# Nanobody substitutions against a DUF4406 protein

The target, a DUF4406 domain-containing protein from Planctomycetota: MRKRVYISGPLTSSGNVRENLEAAMGAARALIEAGFAPFCPHLTYHVDPGEDIPHSTWMEIELPWVSVADGVLLLPGESVGADIECEHARQLGIPVFNSVADLVDHFTLKSAAA

The starting nanobody: QVQLQESGGGLVQAGGSLRLSCAASGTIRRIDVMGWYRQAPGKERELVAGIISGGATFYADSVKGRFTISRDNAKNTVYLQMNSLKPEDTAVYYCAVESRYGRDPSERGHYWGQGTQVTVSS

The two are predicted to dock like this:
Amino acid sequence: MRKRVYISGPLTSSGNVRENLEAAMGAARALIEAGFAPFCPHLTYHVDPGEDIPHSTWMEIELPWVSVADGVLLLPGESVGADIECEHARQLGIPVFNSVADLVDHFTLKSAAA
Amino acid sequence: QVQLQESGGGLVQAGGSLRLSCAASGTIRRIDVMGWYRQAPGKERELVAGIISGGATFYADSVKGRFTISRDNAKNTVYLQMNSLKPEDTAVYYCAVESRYGRDPSERGHYWGQGTQVTVSS
């Protein structure tokens, strides 16, 4: 069964929304091609075009998904939301990675050593 | 534009307490996610505590049980109660807020305060 990877990073909090979406979708594609099961919460941007759902509600939705992930991929950029997600993951013993390469190496090496 | 004003920092003896405040003003429509960060000399800025508007709170392991984050929605203010302070807690403390919302990009984003110095002497 594919390892679950939560993609954490800025969407609207810093930088350009379009660039942030493109970075997250690119990371999701790279994870799919590497044999993982990514969760890309950035795509929820398209669920709420009127921007009526509060950020805190999105956090309440997203944090349970962090809790069931095998790993978190943290994308570059400033985000209080992403920092909270990463701290939540760390306290659950879920590893946080700053690159797809490091994430792949971690799970490949761990699997081979077993 | 969002402006954040931190206050409550200062010099305190180890074992003491301080309460930091972060008052938000300006064109704030929704401040749903707030955090306190700190940066000690020669270290990277780190999240200390976070709060979301539903009341859920998050703490770094190094401060859990000693620090409490809270908010007062009527005053548009976030607090950090720091108890049992240690010399290791010495840092500049920053308030950060972010909003996902607003049709205008100037109403969205990630905002920092100017910081308040906390110094804990042994």
């Amino acid at each position: 069964m594919r390892k679950r990877v939560y993609i954490s990073g800025p969407l609207t909090s810093s930088g350009n929304v379009r660039e942030n979406l493109e970075a997250a979708m690119g990371a999701a594609r790279a994870l799919i091609e590497a044999g993982f099961a990514p969760f890309c919460p950035h795509l929820t941007y398209h669920v709420d075009p009127g921007e009526d759902i509060p950020h805190s509600t999105w956090m309440e939705i997203e944090l349970p998904w962090v809790s069931v992930a095998d790993g978190v991929l943290l994308l570059p950029g400033e985000s209080v939301g992403a920092d909270i997600e990463c701290e939540h993951a760390r306290q659950l013993g879920i590893p946080v990675f700053n690159s797809v390469a490091d994430l792949v190496d971690h799970f490949t090496l761990k699997s081979a050593a077993a | 534009q969002v402006q954040l004003q931190e206050s409550g920092g200062g010099l305190v003896q180890a074992g003491g307490s301080l309460r930091l405040s972060c008052a938000a003003s300006g064109t704030i429509r929704r401040i749903d996610v707030m955090g306190w960060y700190r940066q000690a000399p020669g270290k990277e800025r780190e999240l200390v505590a976070g709060i979301i508007s539903g009341g859920a709170t998050f703490y770094a392991d190094s401060v859990k049980g000693r620090f409490t984050i809270s908010r007062d929605n009527a005053k548009n203010t976030v607090y950090l109660q720091m108890n049992s302070l240690k010399p290791e807690d010495t840092a500049v403390y920053y308030c950060a807020v972010e909003s996902r919302y607003g049709r205008d990009p100037s109403e969205r984003g990630h905002y920092w305060g100017q910081g308040t110095q906390v110094t804990v002497s042994s």

The site includes a target loop at Thr12 and Ser13, an acidic loop at Glu51 and Asp52, and helices carrying His55 to Leu63 and Val80 to Gln91. The nanobody meets it with all three CDRs and part of its framework. Numbering is sequential along each chain and follows no antibody scheme. Substitutions are always in the binder, and the starting design is the first running best. Structures and binding effects alike are computed rather than measured, so they may be mistaken.

## CDR1 and CDR3 around the target's His55

How would Arg30→Lys change the interaction with the target? It likely wouldn't change it. In CDR1, Arg30 only grazes the target's Pro54, and lysine finds no lasting partner. The binder's Asp32 gains a hydrogen bond to the target's Ser56, to no evident benefit. Trading one flexible cation for another at the rim seems to matter little, and the starting design stays.

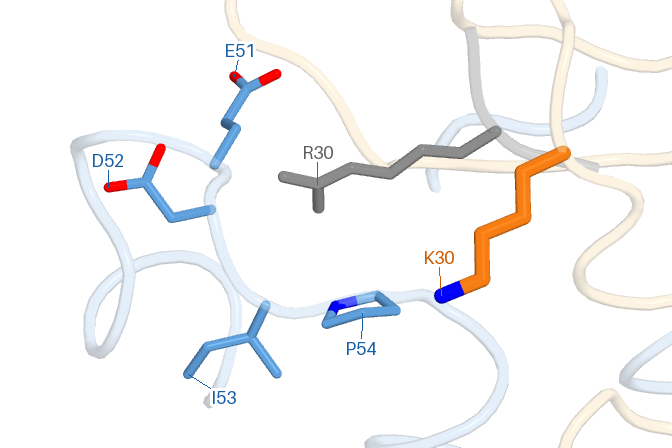
Arg30→Lys beside the target's Glu51 to Pro54, with the old side chain gray, the new one orange and target residues blue. These views use one predicted model apiece and draw its polar contacts as dashes; some don't hold up in repeat predictions, and the text doesn't count them.

Is the Glu98→Tyr mutant predicted to improve on the running best? No, it is a large step backward. Glu98, in CDR3, nestles among the target's Ser13, His55, Ser79 and Val80 and hydrogen-bonds to the backbone of Val80 and Gly81. With tyrosine, no reliable complex emerges. Backbone NH groups at the start of a helix suit a carboxylate, and a bulky neutral ring probably cannot replace it.

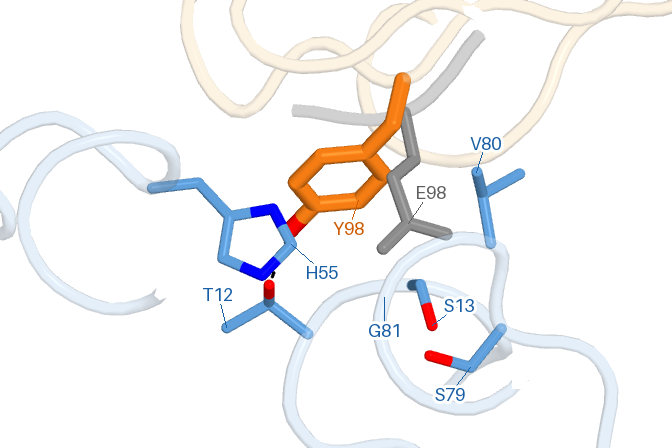
Glu98→Tyr with the target's Ser13, His55 and Ser79 to Gly81.

Is Phe58→Tyr/Tyr101→Phe/Gly102→Tyr/Gly109→Arg expected to bind more strongly than the running best? No, more weakly. In CDR2, Tyr58 keeps phenylalanine's packing on the target's Leu63 and Ile84. In CDR3, Phe101 retains the target's Glu51 but loses Pro54, while Tyr102 and Arg109 turn glancing contacts into packing on Glu51 and Thr12, respectively. The binder's Arg108 loses its salt bridge to Glu51, which may outweigh the added packing, though no single substitution can be blamed.

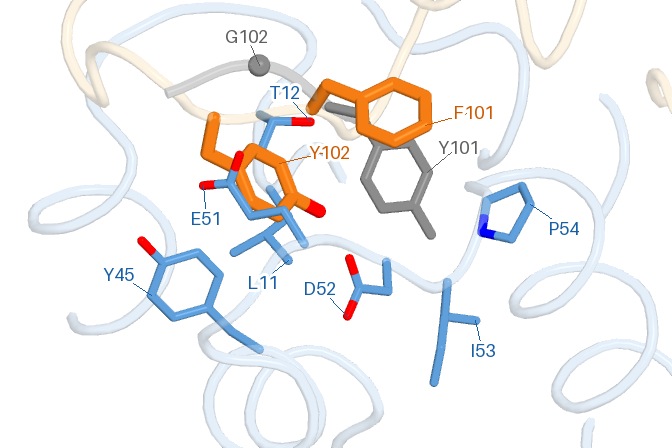
Tyr101→Phe and Gly102→Tyr near the target's Thr12, Glu51 and Pro54.

Good or bad for predicted binding: His110→Leu? Good, and this mutant becomes the running best. Late in CDR3, leucine keeps histidine's backbone hydrogen bond to the target's Ser13 and its packing on Ser13 and Glu78, but gives up Ser79 and Val80. Elsewhere, the binder's Asp32 gains hydrogen bonds to the target's Ser56. The contacts do not fully explain the gain; leucine may simply be easier to shield from water than a polar ring.

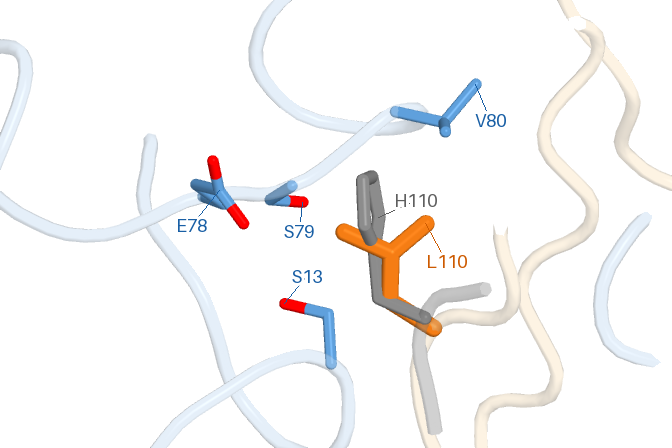
His110→Leu with the target's Ser13 and Glu78 to Val80.

Does Asp32→His/Gly35→Leu/Ser99→Asp/Gly109→Val help or hurt in the model? It hurts badly, leaving no dependable binding pose. In CDR1, Asp32 had hydrogen-bonded to the target's His55 and Ser56, and Gly35 lay just against Val80. In CDR3, Ser99 and Gly109 had brushed the target's Thr12. Losing a carboxylate at a helix start and crowding the glycine positions are both plausible causes, but this mutant cannot separate them.

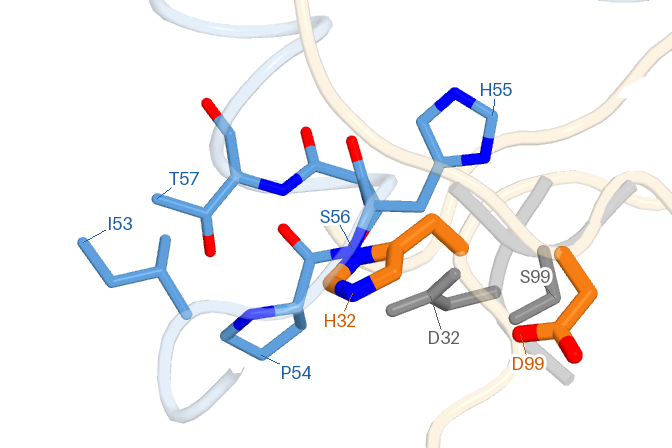
Asp32→His and Ser99→Asp, laid onto the earlier design's pose, near the target's Pro54 to Ser56.

## CDR2 and the middle of CDR3

What would Tyr59→Asn do to the interaction? It would probably leave it unchanged. This CDR2 position hydrogen-bonds to the target's Gln91 through its backbone, which asparagine does equally well. The ring appears dispensable, and the running best keeps its place.

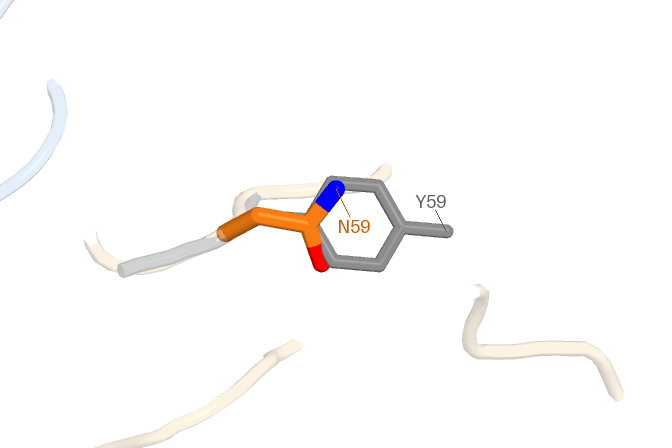
Tyr59→Asn, with no target residue close enough to be drawn.

Against this target, is Arg100→Tyr a predicted improvement? No, a step backward. Arg100 reaches from CDR3 to hydrogen-bond with the target's Thr44, pack on His55 and Trp58, and form a salt bridge with Glu62. Tyrosine instead lies against Thr12, Glu51, Ile53, Pro54 and His55, and the binder's Asp32 loses its bonds to the target backbone. Broad packing apparently cannot replace a long, charged hydrogen-bond donor.

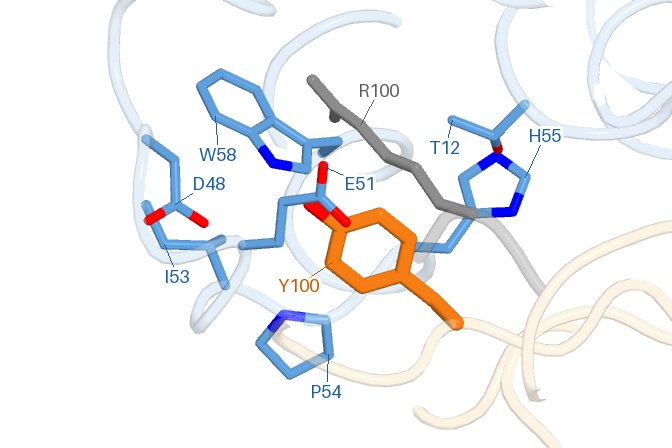
Arg100→Tyr, with the old binder laid onto the new pose, among the target's Thr12, Glu51, His55 and Trp58.

Is the Gly50→Asp mutant modelled as a stronger binder than the running best? No, as a far weaker one, with no convincing pose. The binder's Gly50, at the start of CDR2, just touches the target's Ile84. Such a light contact can mean that there is little room, and aspartate would push both bulk and charge against a hydrophobic side chain.

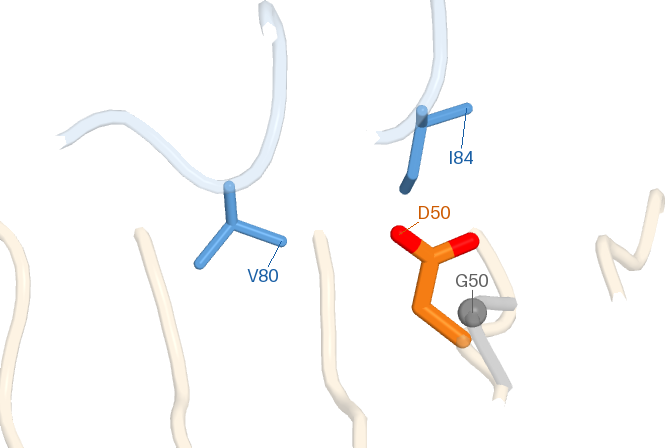
Gly50→Asp, laid onto the earlier design's pose, facing the target's Val80 and Ile84.

Is Arg100→Phe good or bad for computed binding? Bad. Of arginine's target partners, phenylalanine keeps only His55, abandoning Thr44, Trp58 and Glu62. The binder's Asp32 also loses its bonds to the target's Ser56, and Glu98 its packing on His55. Both aromatic replacements suggest that this pocket calls for arginine's reach and polar tip.

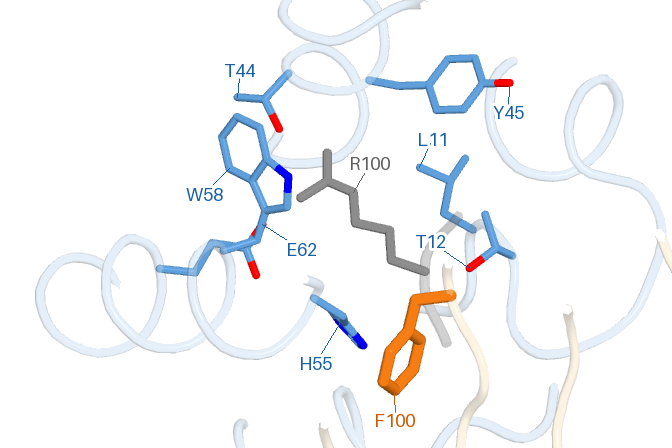
Arg100→Phe with the target's Thr44, His55, Trp58 and Glu62.

Does Tyr101→Leu help or hurt the predicted binding? Neither. In the running best, this CDR3 tyrosine only skims the target's Glu51, and leucine rests on Asp52 instead. A hydrocarbon side chain offers those carboxylates no polar partner, so one modest contact seems to replace another. Tyrosine stays.

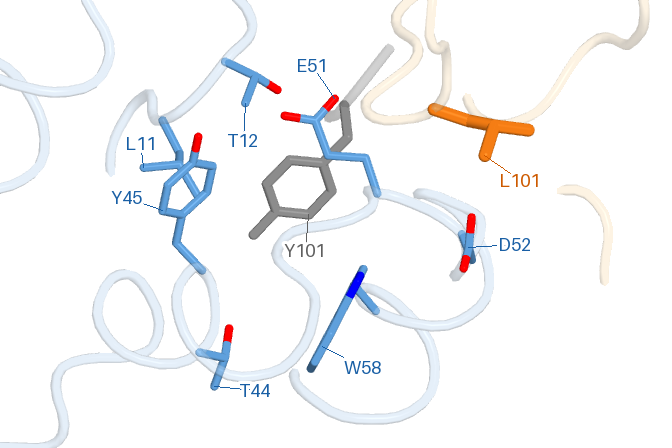
Tyr101→Leu near the target's Tyr45, Glu51 and Asp52.

How would Ile51→Thr affect the interaction? Probably very little. Both residues make only marginal contact with the target's Ile84 from CDR2. Threonine keeps the branched shape, and its added polarity seems of little consequence here. The running best is unchanged.

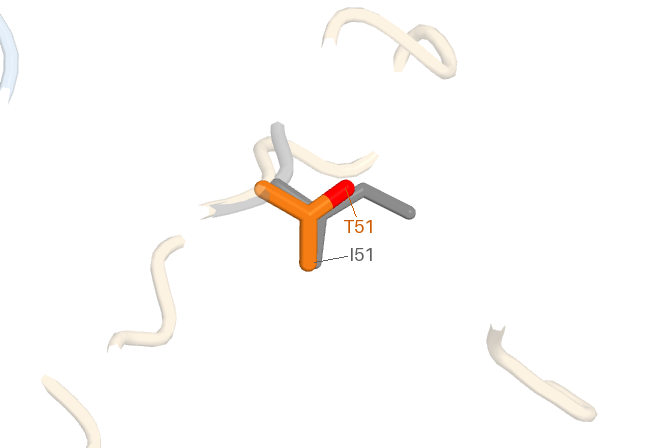
Ile51→Thr, with no target residue near enough to be shown.

## The Thr12 loop and the Val80 to Ile84 patch

Is Ile31→Leu/Ser99→Asn/Gly102→Ile/Ser106→Gly predicted to improve on the running best? Yes, and all four substitutions are carried forward. Positions 31 in CDR1 and 106 in CDR3 have no lasting target contact before or after. Positions 99 and 102 had only fleeting ones, but Asn99 now makes a backbone hydrogen bond to the target's Thr12, and Ile102 packs on that residue. The binder's Arg103 also gains a salt bridge to the target's Glu51. CDR3 seems better seated between the two target loops, though the credit belongs to the set.

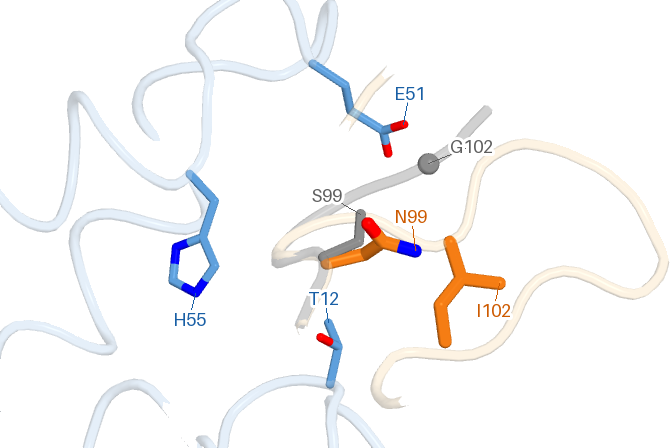
Ser99→Asn and Gly102→Ile with the target's Thr12, Glu51 and His55.

Would Gly50→Ser/Tyr59→Asn/Asn99→Thr/Gly109→Lys make a stronger binder than the running best? No, a much weaker one is predicted. Ser50 now presses on the target's Ile84, Asn59 keeps the backbone bond to Gln91, and Lys109 packs on Thr12. Thr99 merely brushes the target's His55, and both it and the binder's Arg100 lose their backbone bonds to Thr12. Arg100 also leaves the target's Leu11, while the binder's Asp61 gains contacts with Glu87 and Gln91. Tyr59→Asn was neutral alone, so suspicion falls on the other substitutions, perhaps through crowding or a displaced CDR3.

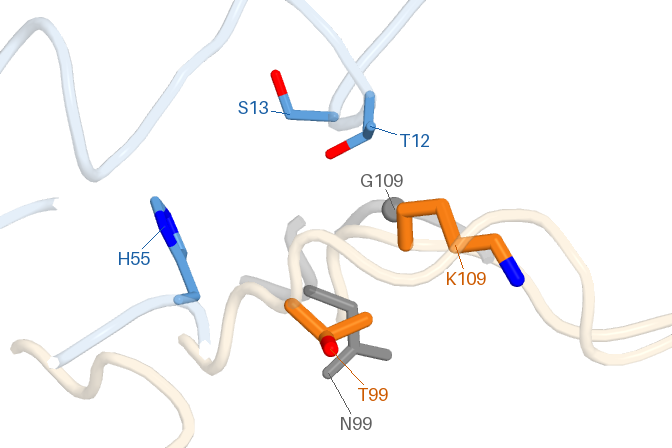
Gly109→Lys and Asn99→Thr near the target's Thr12, Ser13 and His55.

Good or bad for modelled binding: Glu98→Arg? Very bad, and no credible complex forms. In the running best, Glu98 hydrogen-bonds to the target's His55 and Ser79 as well as the backbone of Val80 and Gly81. Arginine is longer, positive and a hydrogen-bond donor, so it probably fits poorly where the target offers donors of its own.

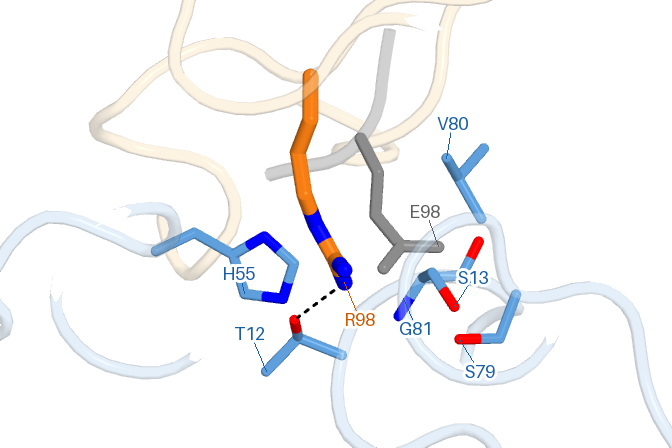
Glu98→Arg among the target's His55, Ser79, Val80 and Gly81.

Is Glu98→His expected to help or hurt? It hurts greatly, again without a trustworthy pose. Histidine can accept a hydrogen bond, but it lacks glutamate's negative charge and paired oxygens. It seems unable to satisfy the target's His55, Ser79 and neighboring backbone together, so polarity alone is probably insufficient.

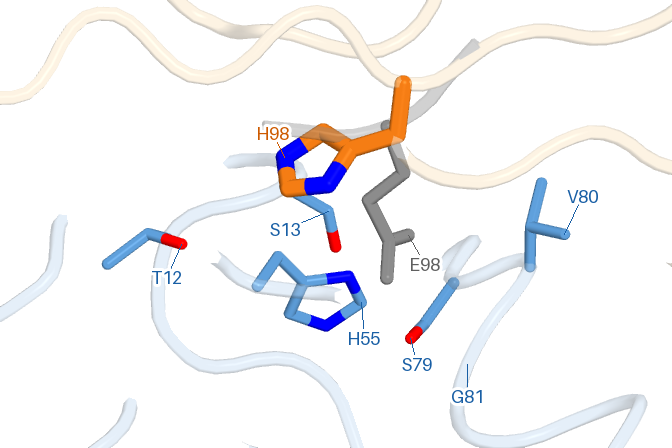
Glu98→His with the target's Ser13, His55 and Ser79 to Gly81.

How would Gly50→Gln alter the interaction? It would be expected to weaken it severely, and the model finds no settled pose. Glutamine is neutral, yet it fares like aspartate where glycine had lightly touched the target's Ile84. That points to size or polarity more than charge, and is consistent with the poor showing of the mutant containing Ser50.

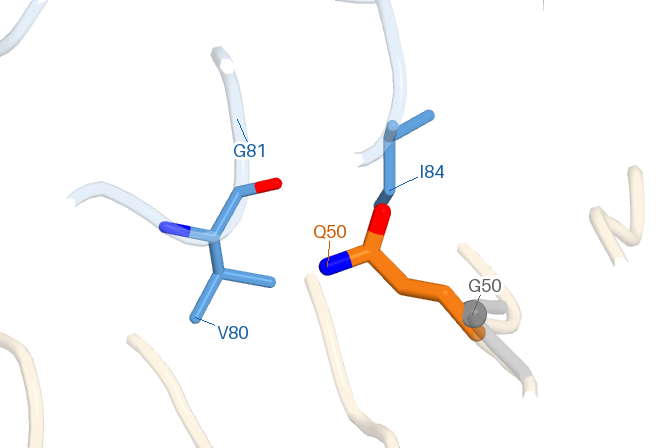
Gly50→Gln, laid onto the earlier design's pose, beside the target's Val80, Gly81 and Ile84.

## The CDR3 tip and the acidic loop

Is Arg30→Ser/Leu31→Phe/Phe58→Asn/Tyr101→Trp a predicted advance on the running best? No, it is roughly equal and is not kept. Ser30 drops the hydrogen bond that Arg30 now makes to the target's Glu51 backbone, and position 31 still has no steady partner. Asn58 trades packing on the target's Leu63 and His88 for contact with Glu87 and a bond to Ile84's backbone. Trp101 adds the target's Asp48 to tyrosine's current partners, Tyr45 and Glu51. The binder's Arg103 and Trp112 gain hydrogen bonds, while Arg100 loses its salt bridge to the target's Glu62. Gains and losses may cancel.

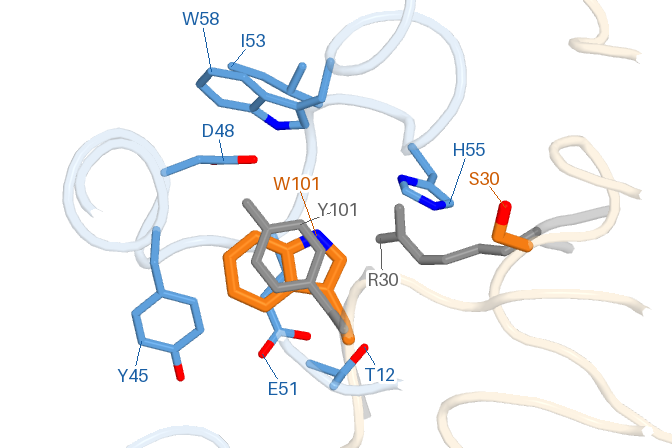
Tyr101→Trp and Arg30→Ser near the target's Tyr45, Asp48 and Glu51.

Is the Tyr101→Arg mutant computed to bind more strongly than the running best? Yes, and it takes over that role. Tyrosine had packed on the target's Tyr45 and Glu51. Arginine keeps the Glu51 packing, hydrogen-bonds to the backbone of the target's Gly50 and Glu51, and forms a salt bridge with Asp52. It complements the loop's carbonyls and negative charge, which plausibly explains a gain that leucine and the mutants containing phenylalanine or tryptophan did not deliver.

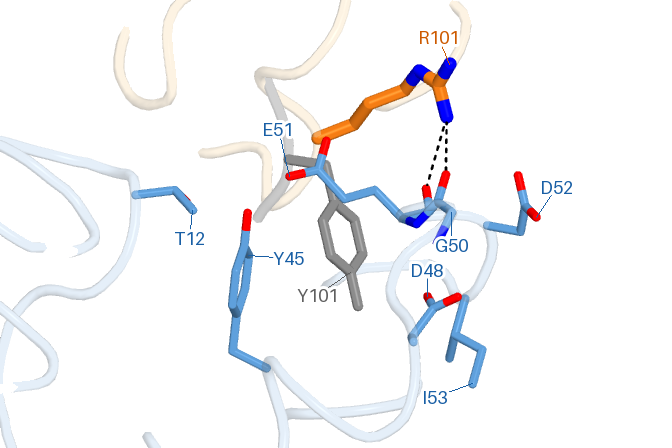
Tyr101→Arg with the target's Tyr45, Gly50, Glu51 and Asp52.

Good or bad for predicted binding: Gly54→Leu/Tyr59→Gln/Glu98→Ser/Arg103→Tyr? Very bad. In CDR2, Leu54 loses glycine's faint contact with the target's Glu60, while Gln59 keeps the backbone bond to Gln91. Ser98 retains only His55 from glutamate's network. Tyr103 shifts its packing from the target's Gly50 and Glu51 to Thr12 and Ser13. The binder's Arg100 gains a salt bridge to Glu51 but loses the Thr44 backbone, and Asp32 and Asn99 also lose bonds. Removing Glu98 is the likeliest cause given its other replacements, though it is not isolated here.

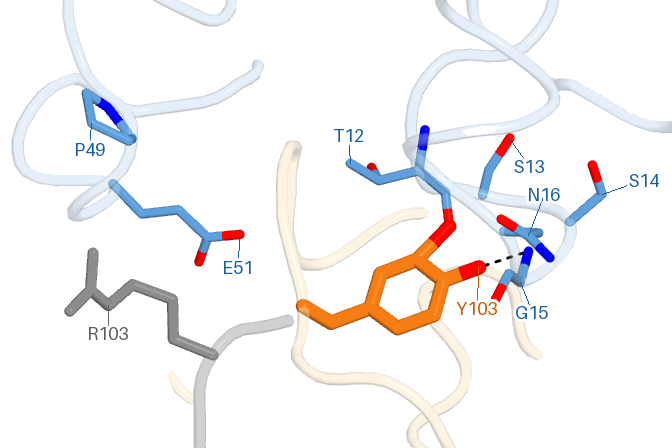
Arg103→Tyr near the target's Thr12, Ser13, Gly15 and Glu51.

## What the target wants

The best design overall carries Ile31→Leu/Ser99→Asn/Tyr101→Arg/Gly102→Ile/Ser106→Gly/His110→Leu. It has a confidently modelled interface and is predicted to bind far better than the starting nanobody.

Its sequence: QVQLQESGGGLVQAGGSLRLSCAASGTIRRLDVMGWYRQAPGKERELVAGIISGGATFYADSVKGRFTISRDNAKNTVYLQMNSLKPEDTAVYYCAVENRRIRDPGERGLYWGQGTQVTVSS

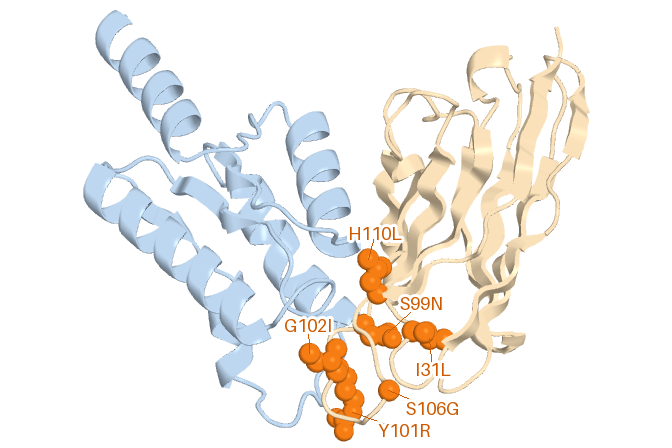
The whole final complex, with the target pale blue, the binder pale orange and side chains that differ from the start as orange spheres.

The predictions favor a binder anchored by charged CDR3 side chains: glutamate at 98 against the target's His55 and Ser79 to Gly81, arginine at 100 reaching Thr44 and Trp58, and arginine at 101 on the acidic loop. They also favor leucine at 110 and, as part of a set, Asn99 and Ile102 beside the target's Thr12.

Around these, the best model keeps the binder's Asp32 on the target's His55 and Ser56, and Val33, Tyr37, Leu47, Ile52 and Phe58 over the helical surface, although their individual contributions are untested. Binder positions 30, 51 and 59 tolerate the single substitutions tried.

The predictions argue against replacing Glu98, putting an aromatic ring at 100, or adding a side chain at the binder's Gly50, where the target's Ile84 appears to leave little room. Enlarging Gly109 also deserves caution, since every mutant doing so fares worse, though always alongside other substitutions.